# Mutating a nanobody against porphobilinogen deaminase

Our target is porphobilinogen deaminase from Gammaproteobacteria, possibly a single domain of it: MPIGGYATLEGDELTLNALVGSLDGSQIIRASAKGHKQEAEQLGILVAEQLLAQGADKILAAVYNENVQ

Our starting nanobody, numbered sequentially like the target, is: QVQLQESGGGLVQAGGSLRLSCAASGRDAGNLDTGWFRQAPGKEREFVAAIRWYDGGTKYVDSVKGRFTISRDNSKNTVYLEMNSLKPEDTAVYYCGADLPSLSYLEDVDEVDYWGQGTQVTVSS

Every structure and binding effect here is computed, so take each as a plausible estimate rather than a measurement.

## D28E + D99Q

We begin with D28E in the nanobody's CDR1 and D99Q in its CDR3, and the variant scores level with the starting design, our baseline. Binder D28 only grazes target R30, whereas the longer glutamate rests against it. Binder Q99 still touches target K34 but gives up the aspartate's salt bridge. Binder D113 now pairs with that lysine, which may make up for the loss. We keep neither mutation.

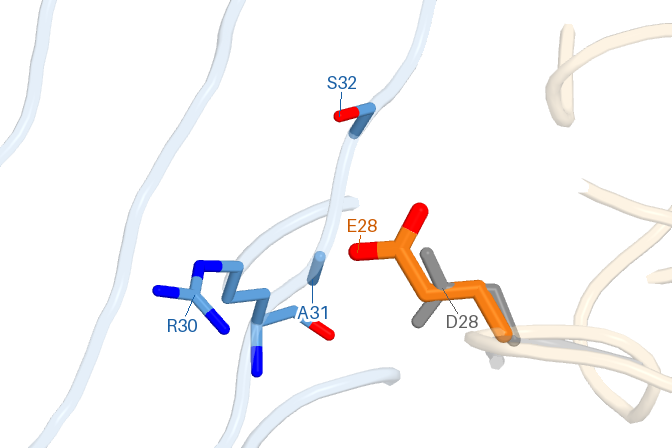
D28E is shown with the old side chain in gray, the new one in orange, and target R30, A31 and S32 in blue. Each close-up shows one of several predicted models, with close polar atoms joined by dashes; the description keeps to bonds found in a majority of the models.

## R27I

With R27I in CDR1, the modelled interaction is about unchanged. Binder R27 lies against target R30, putting positive charges close together, while isoleucine has no lasting contact with the target. Perhaps shedding the repulsion and losing the contact cancel out. R27 stays.

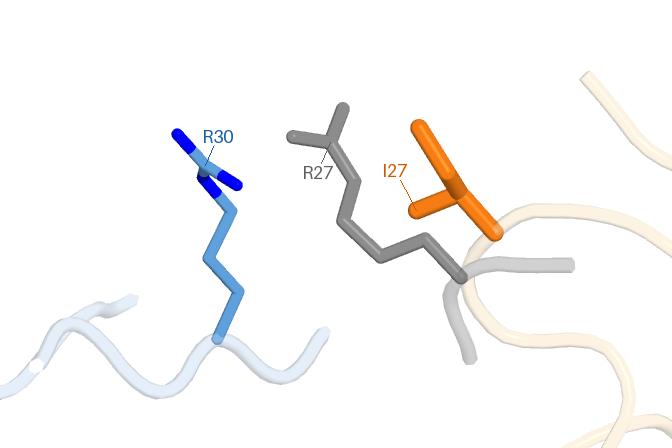
R27I is shown with target R30.

## N31T

Further along CDR1, N31T is predicted to bind about as well as the baseline. The binder's asparagine skims target Q50 and Q54, and threonine settles more firmly against Q50. That closer fit brings no apparent benefit, so the baseline stands.

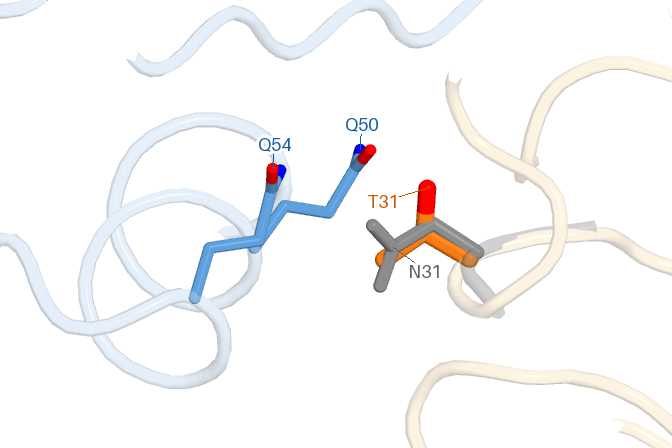
N31T appears with target Q50 and Q54.

## L100V

Now take L100V in CDR3: the modelled interaction gets stronger. The binder's leucine sits against S32 and K34 on a target strand, and valine keeps those contacts while adding A33. Notice that the smaller residue touches more of the strand. Valine branches close to the backbone and favors extended conformations, so it may let the loop lie more snugly there. L100V enters the baseline.

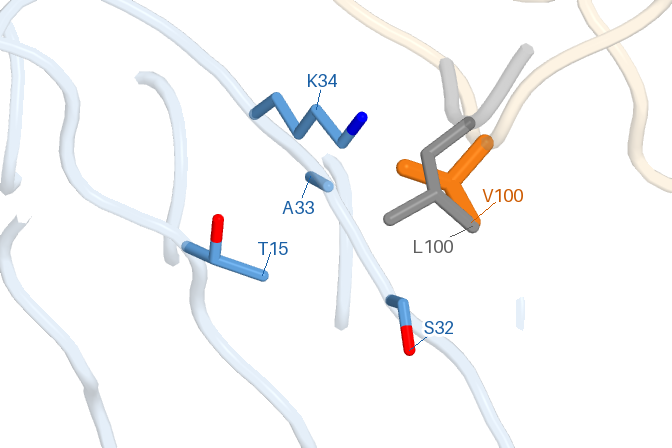
L100V is shown with target T15, S32, A33 and K34.

## D28S

Back in CDR1, D28S makes no real difference to predicted binding. Serine, like the aspartate it replaces, only brushes target R30. The binder's negative charge here seems to contribute little, and we leave D28 in place.

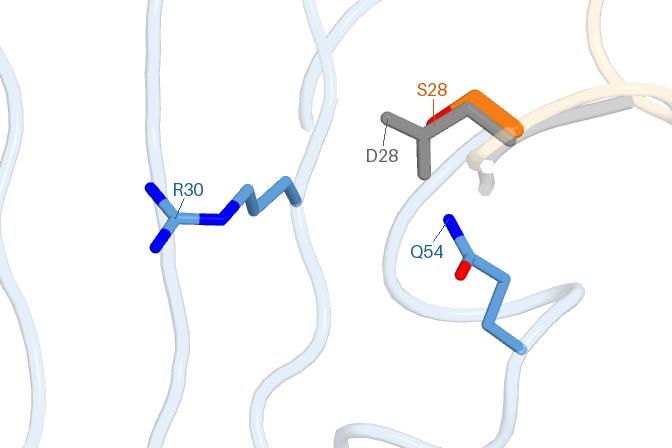
D28S is drawn with target R30 and Q54.

## D28E

What about D28E alone? It scores about the same as the baseline. Glutamate again turns a glancing touch on target R30 into a real contact, though without a salt bridge. Elsewhere, binder E111 is no longer close to the similarly charged target E13. Both changes sound helpful, yet they yield no clear gain, and the mutation is set aside.

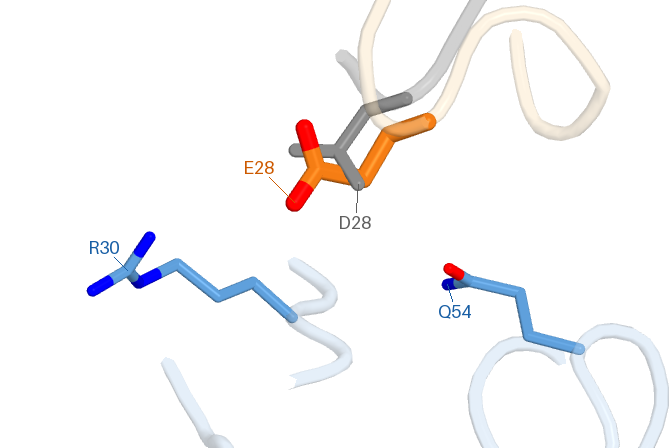
D28E is shown alongside target R30 and Q54.

## S102R

The CDR3 mutation S102R gives neither a better nor a poorer predicted binder. Binder S102 makes only faint contact with target K34 and L46, and arginine brings its positive charge near that lysine. You might expect a penalty, but a long, flexible side chain may have ways to soften the repulsion. The baseline keeps its serine.

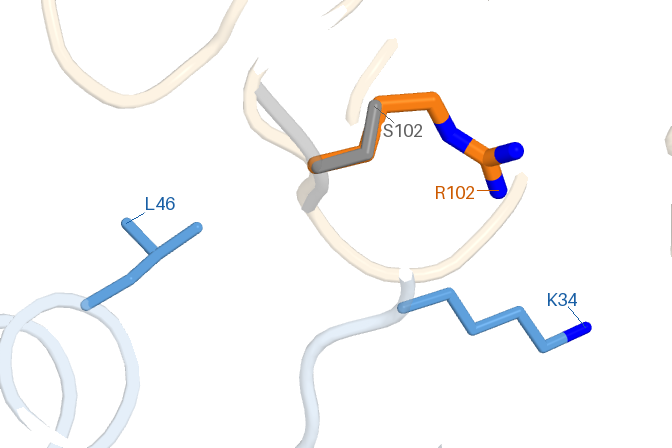
S102R appears with target K34 and L46.

## N31Q + S104H

This variant combines N31Q in CDR1 with S104H in CDR3, and it is predicted to bind better. Binder N31 leans on target Q50. Glutamine, longer by one carbon, lies against both Q50 and Q54 on the target helix and hydrogen-bonds to them. Meanwhile, binder S104 has no stable partner, but histidine meets target E39 and forms a hydrogen bond with it.

Both mutations plausibly help by extending a polar group far enough to find a partner. Because they arrive together, we cannot divide the credit from this variant. Both are carried forward.

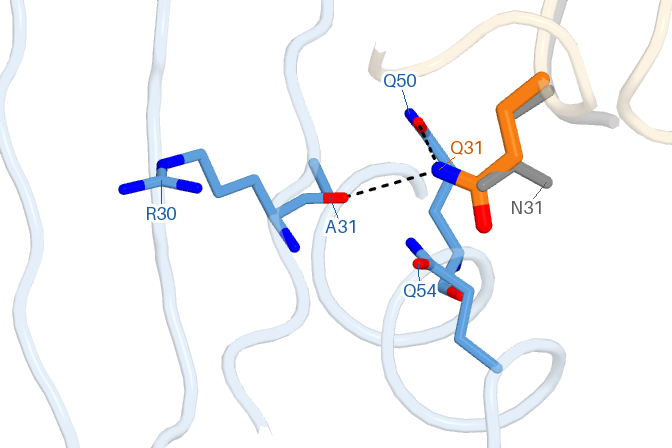
N31Q is shown with target R30, A31, Q50 and Q54.

## S102I

With S102I, the modelled interaction gets much weaker. Where the binder's serine only grazes target K34 and L46, isoleucine presses against K34. But look two residues along: binder H104 loses its hydrogen bond and its packing with target E39. Size alone is an unlikely explanation, since arginine is tolerated here, albeit before H104 is present. The stiffer, branched isoleucine may shift the loop and pull the histidine away. We retain S102.

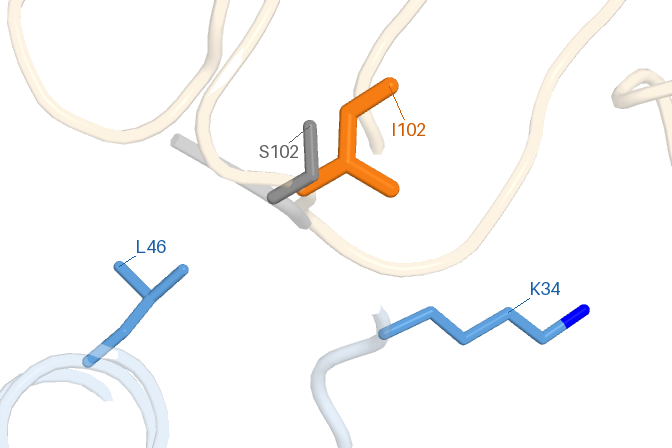
S102I is drawn with target K34 and L46.

## Q31G

Q31G removes a CDR1 side chain altogether and gives a poorer predicted binder. The glutamine's hydrogen bonds and packing with target Q50 and Q54 vanish, leaving only a faint touch on Q50. Binder H104 is still present, so this suggests that Q31 contributes in its own right, although glycine may also loosen the loop. Q31 stays.

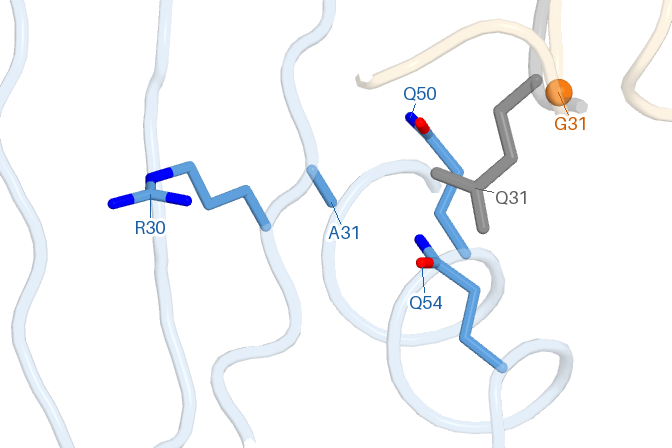
Q31G appears with target R30, A31, Q50 and Q54.

## S102N + L103Y

Changing two CDR3 neighbors, S102N + L103Y, gives a variant that scores far below the baseline. Binder L103 nestles against target E39, Q42 and L43. Tyrosine keeps Q42 and hydrogen-bonds to its backbone, but trades E39 and L43 for L46. Binder N102, replacing a barely engaged serine, hydrogen-bonds to the backbone of target K34.

So new hydrogen bonds are no guarantee of progress. Losing the leucine's fit may outweigh them, though we cannot separate the two mutations. Both are dropped.

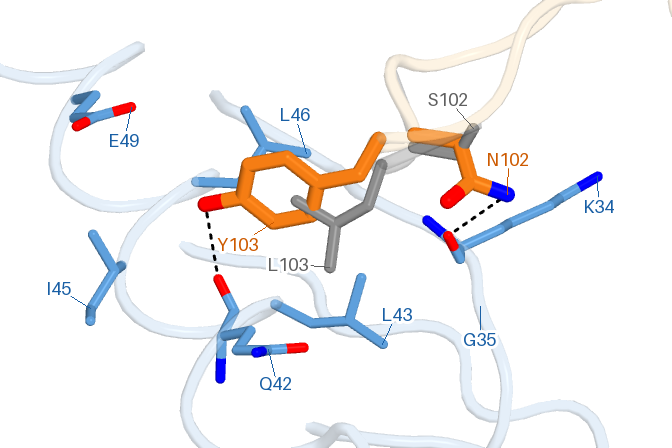
S102N + L103Y is shown with target K34, G35, Q42, L43, I45, L46 and E49.

## Y54R

We turn to CDR2, where the Y54R variant is expected to be a stronger binder. The binder's tyrosine rests on target L46. Arginine preserves that contact and adds a salt bridge to target E49. It probably suits this spot because its hydrocarbon stem can cover a leucine while its charged tip reaches the nearby acid. The gain comes even though binder Q31 loses its hydrogen bond to target Q54. Y54R joins the baseline.

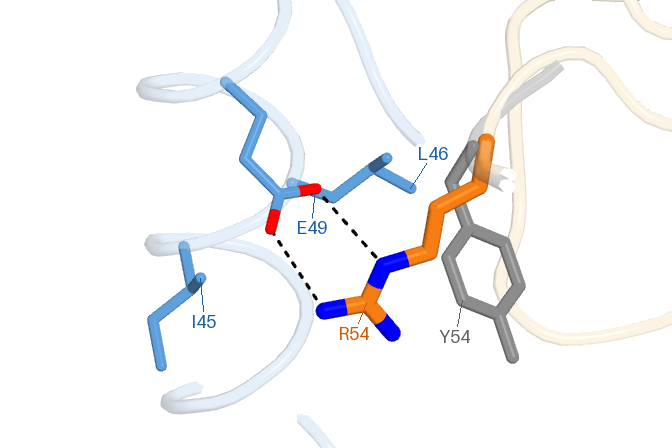
Y54R is drawn with target I45, L46 and E49.

## G56D

Nearby in CDR2, G56D leaves predicted binding essentially where it is. Neither glycine nor aspartate holds a contact with the target. Binder Q31 does regain its hydrogen bond to target Q54, and the flat outcome hints that this particular bond matters little. We keep G56.

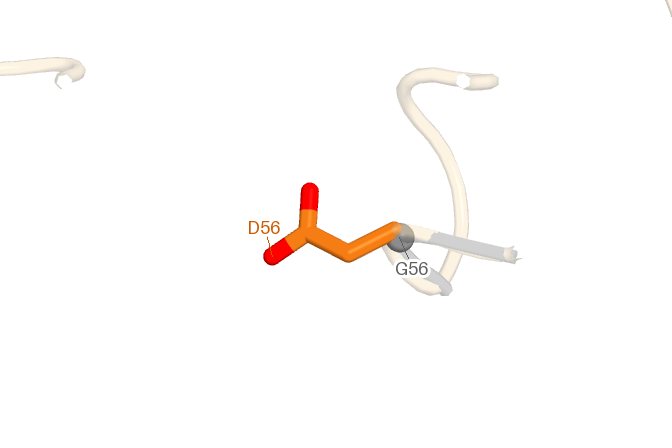
G56D is shown with no target residue near enough to draw.

## D99Q

On its own, D99Q scores on a par with the baseline. The salt bridge from binder D99 to target K34 becomes a hydrogen bond from glutamine, which still lies against the lysine. In addition, binder D113 forms a salt bridge with K34, and binder E111 gains a backbone hydrogen bond to it. The lysine seems able to exchange one acidic partner for another. With no net gain, D99 remains.

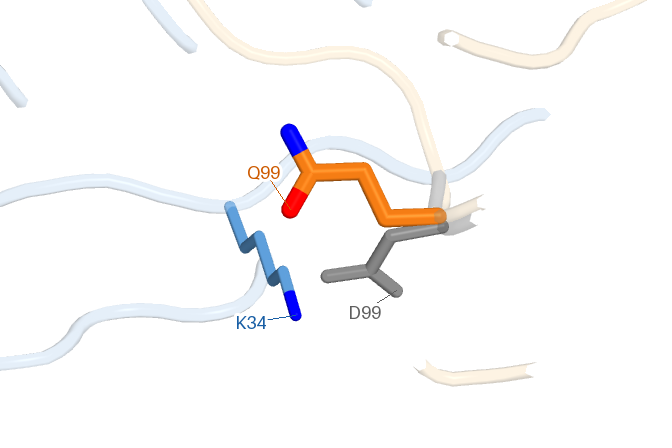
D99Q appears with target K34.

## D99Q + L106R

Pair D99Q with L106R, also in CDR3, and the nanobody is predicted to bind worse. Binder L106 has no regular contact with the target, and arginine merely skims target E13, K34 and G35. Binder D113 again bridges to K34, but this time Q99 loses hold of the target entirely.

Since D99Q alone is neutral, suspicion falls on L106R, at least in this combination. An extra positive charge near the lysine may disturb the arrangement around it. Neither mutation is kept.

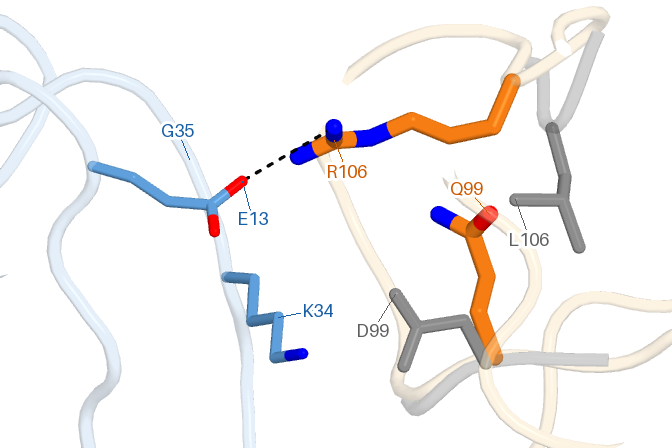
D99Q + L106R is shown with target E13, K34 and G35.

## D99Q + E111D

With the CDR3 pair D99Q + E111D, the modelled interaction holds steady. Binder Q99 touches and hydrogen-bonds to target K34, while binder D113 takes over the salt bridge. Binder E111 has no consistent contact in the baseline, whereas aspartate makes a backbone hydrogen bond to K34 and sits near the negative charge of target E13. That bond also appears with D99Q alone, so the shorter acid seems to add little. The baseline is unchanged.

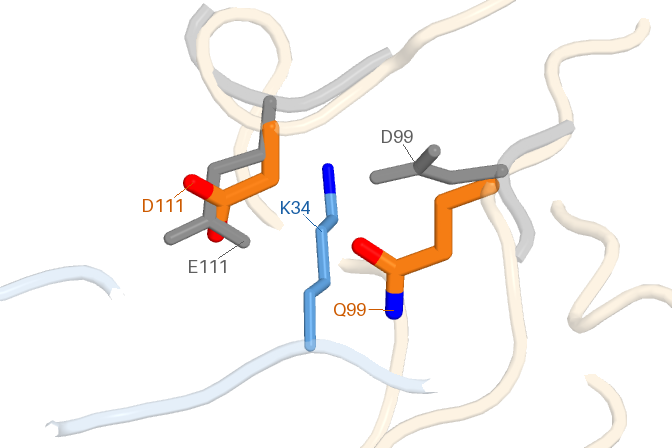
D99Q + E111D is drawn with target K34.

## W53K

In CDR2, W53K makes a far poorer predicted binder. The binder's tryptophan spreads across L46, E49, Q50 and A53 on the target helix, while lysine scarcely reaches Q50. The damage extends to all three binder loops: Q31 no longer rests against target Q50, R54 loses its salt bridge with target E49, and P101 comes away from target L46. We can infer that the broad ring seats the nanobody on this helix in a way that a slender, charged chain cannot. W53 stays.

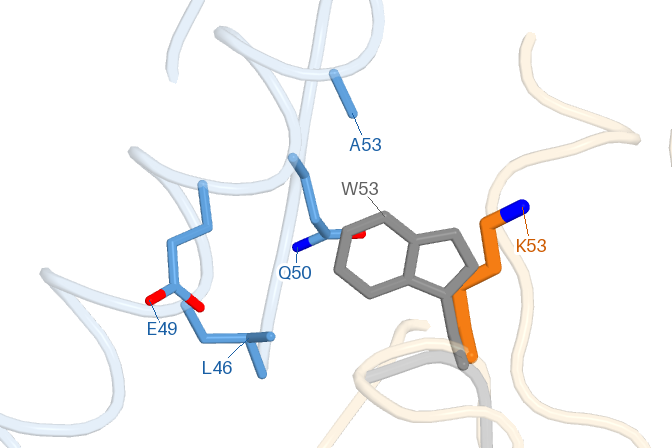
W53K appears with target L46, E49, Q50 and A53.

## S102D + L103W

The CDR3 variant S102D + L103W is expected to be a much weaker binder. In place of the lightly engaged serine, aspartate puts a negative charge near target E39. Tryptophan, like tyrosine before it, contacts target Q42 and L46 and gives up the leucine's hold on E39 and L43. Binder P101 also loses target L46, and the hydrogen bonds that binder Q31 gains to target Q50 and Q54 do not compensate. Repulsion, an oversized ring or both could be responsible, and we keep neither mutation.

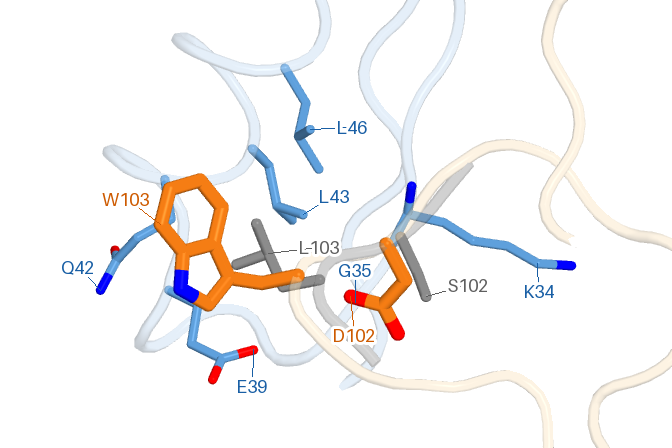
S102D + L103W is shown with target K34, G35, E39, Q42, L43 and L46.

## N31Q + Y54R + L100V + S104H

Our best design carries these four mutations and is predicted to bind far better than the start, with moderate confidence in the modelled interface.

Here is its sequence: QVQLQESGGGLVQAGGSLRLSCAASGRDAGQLDTGWFRQAPGKEREFVAAIRWRDGGTKYVDSVKGRFTISRDNSKNTVYLEMNSLKPEDTAVYYCGADVPSLHYLEDVDEVDYWGQGTQVTVSS

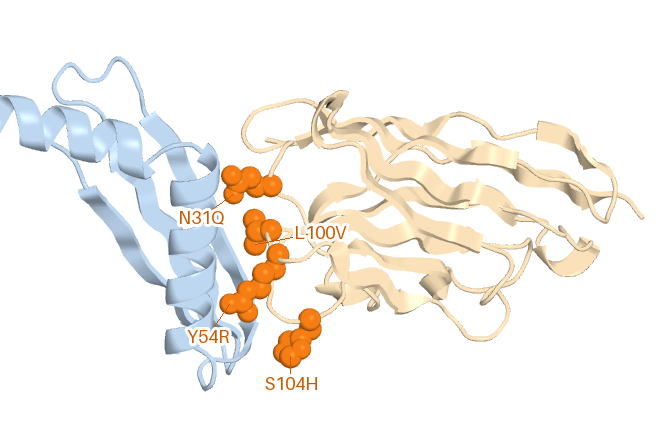
The whole complex is shown with the target in pale blue, the binder in pale orange, and the side chains of N31Q, Y54R, L100V and S104H as orange spheres.

So what does this target want? Along its helix, the predictions favor a broad aromatic at binder position 53, spanning target L46 through A53. They also favor an arginine at binder position 54 that covers target L46 and pairs with E49, and a glutamine at binder position 31 that reaches target Q50 and Q54.

Along the target strand, they favor the compact binder V100, beside P101, whose backbone hydrogen-bonds to that of target K34. That lysine keeps an acidic partner, either binder D99 or D113. Binder L103 fits against target E39, Q42 and L43, and binder H104 offers E39 a hydrogen bond, although neither position is mutated alone.

The predictions argue against replacing binder W53 with lysine, stripping the side chain from Q31, or putting isoleucine at 102. With less certainty, since these mutations come in pairs, they also disfavor large aromatics at 103 and arginine at 106. The mutations tried at binder positions 27, 28 and 56 change little. Overall, the predictions favor side chains that preserve existing packing while reaching a nearby partner.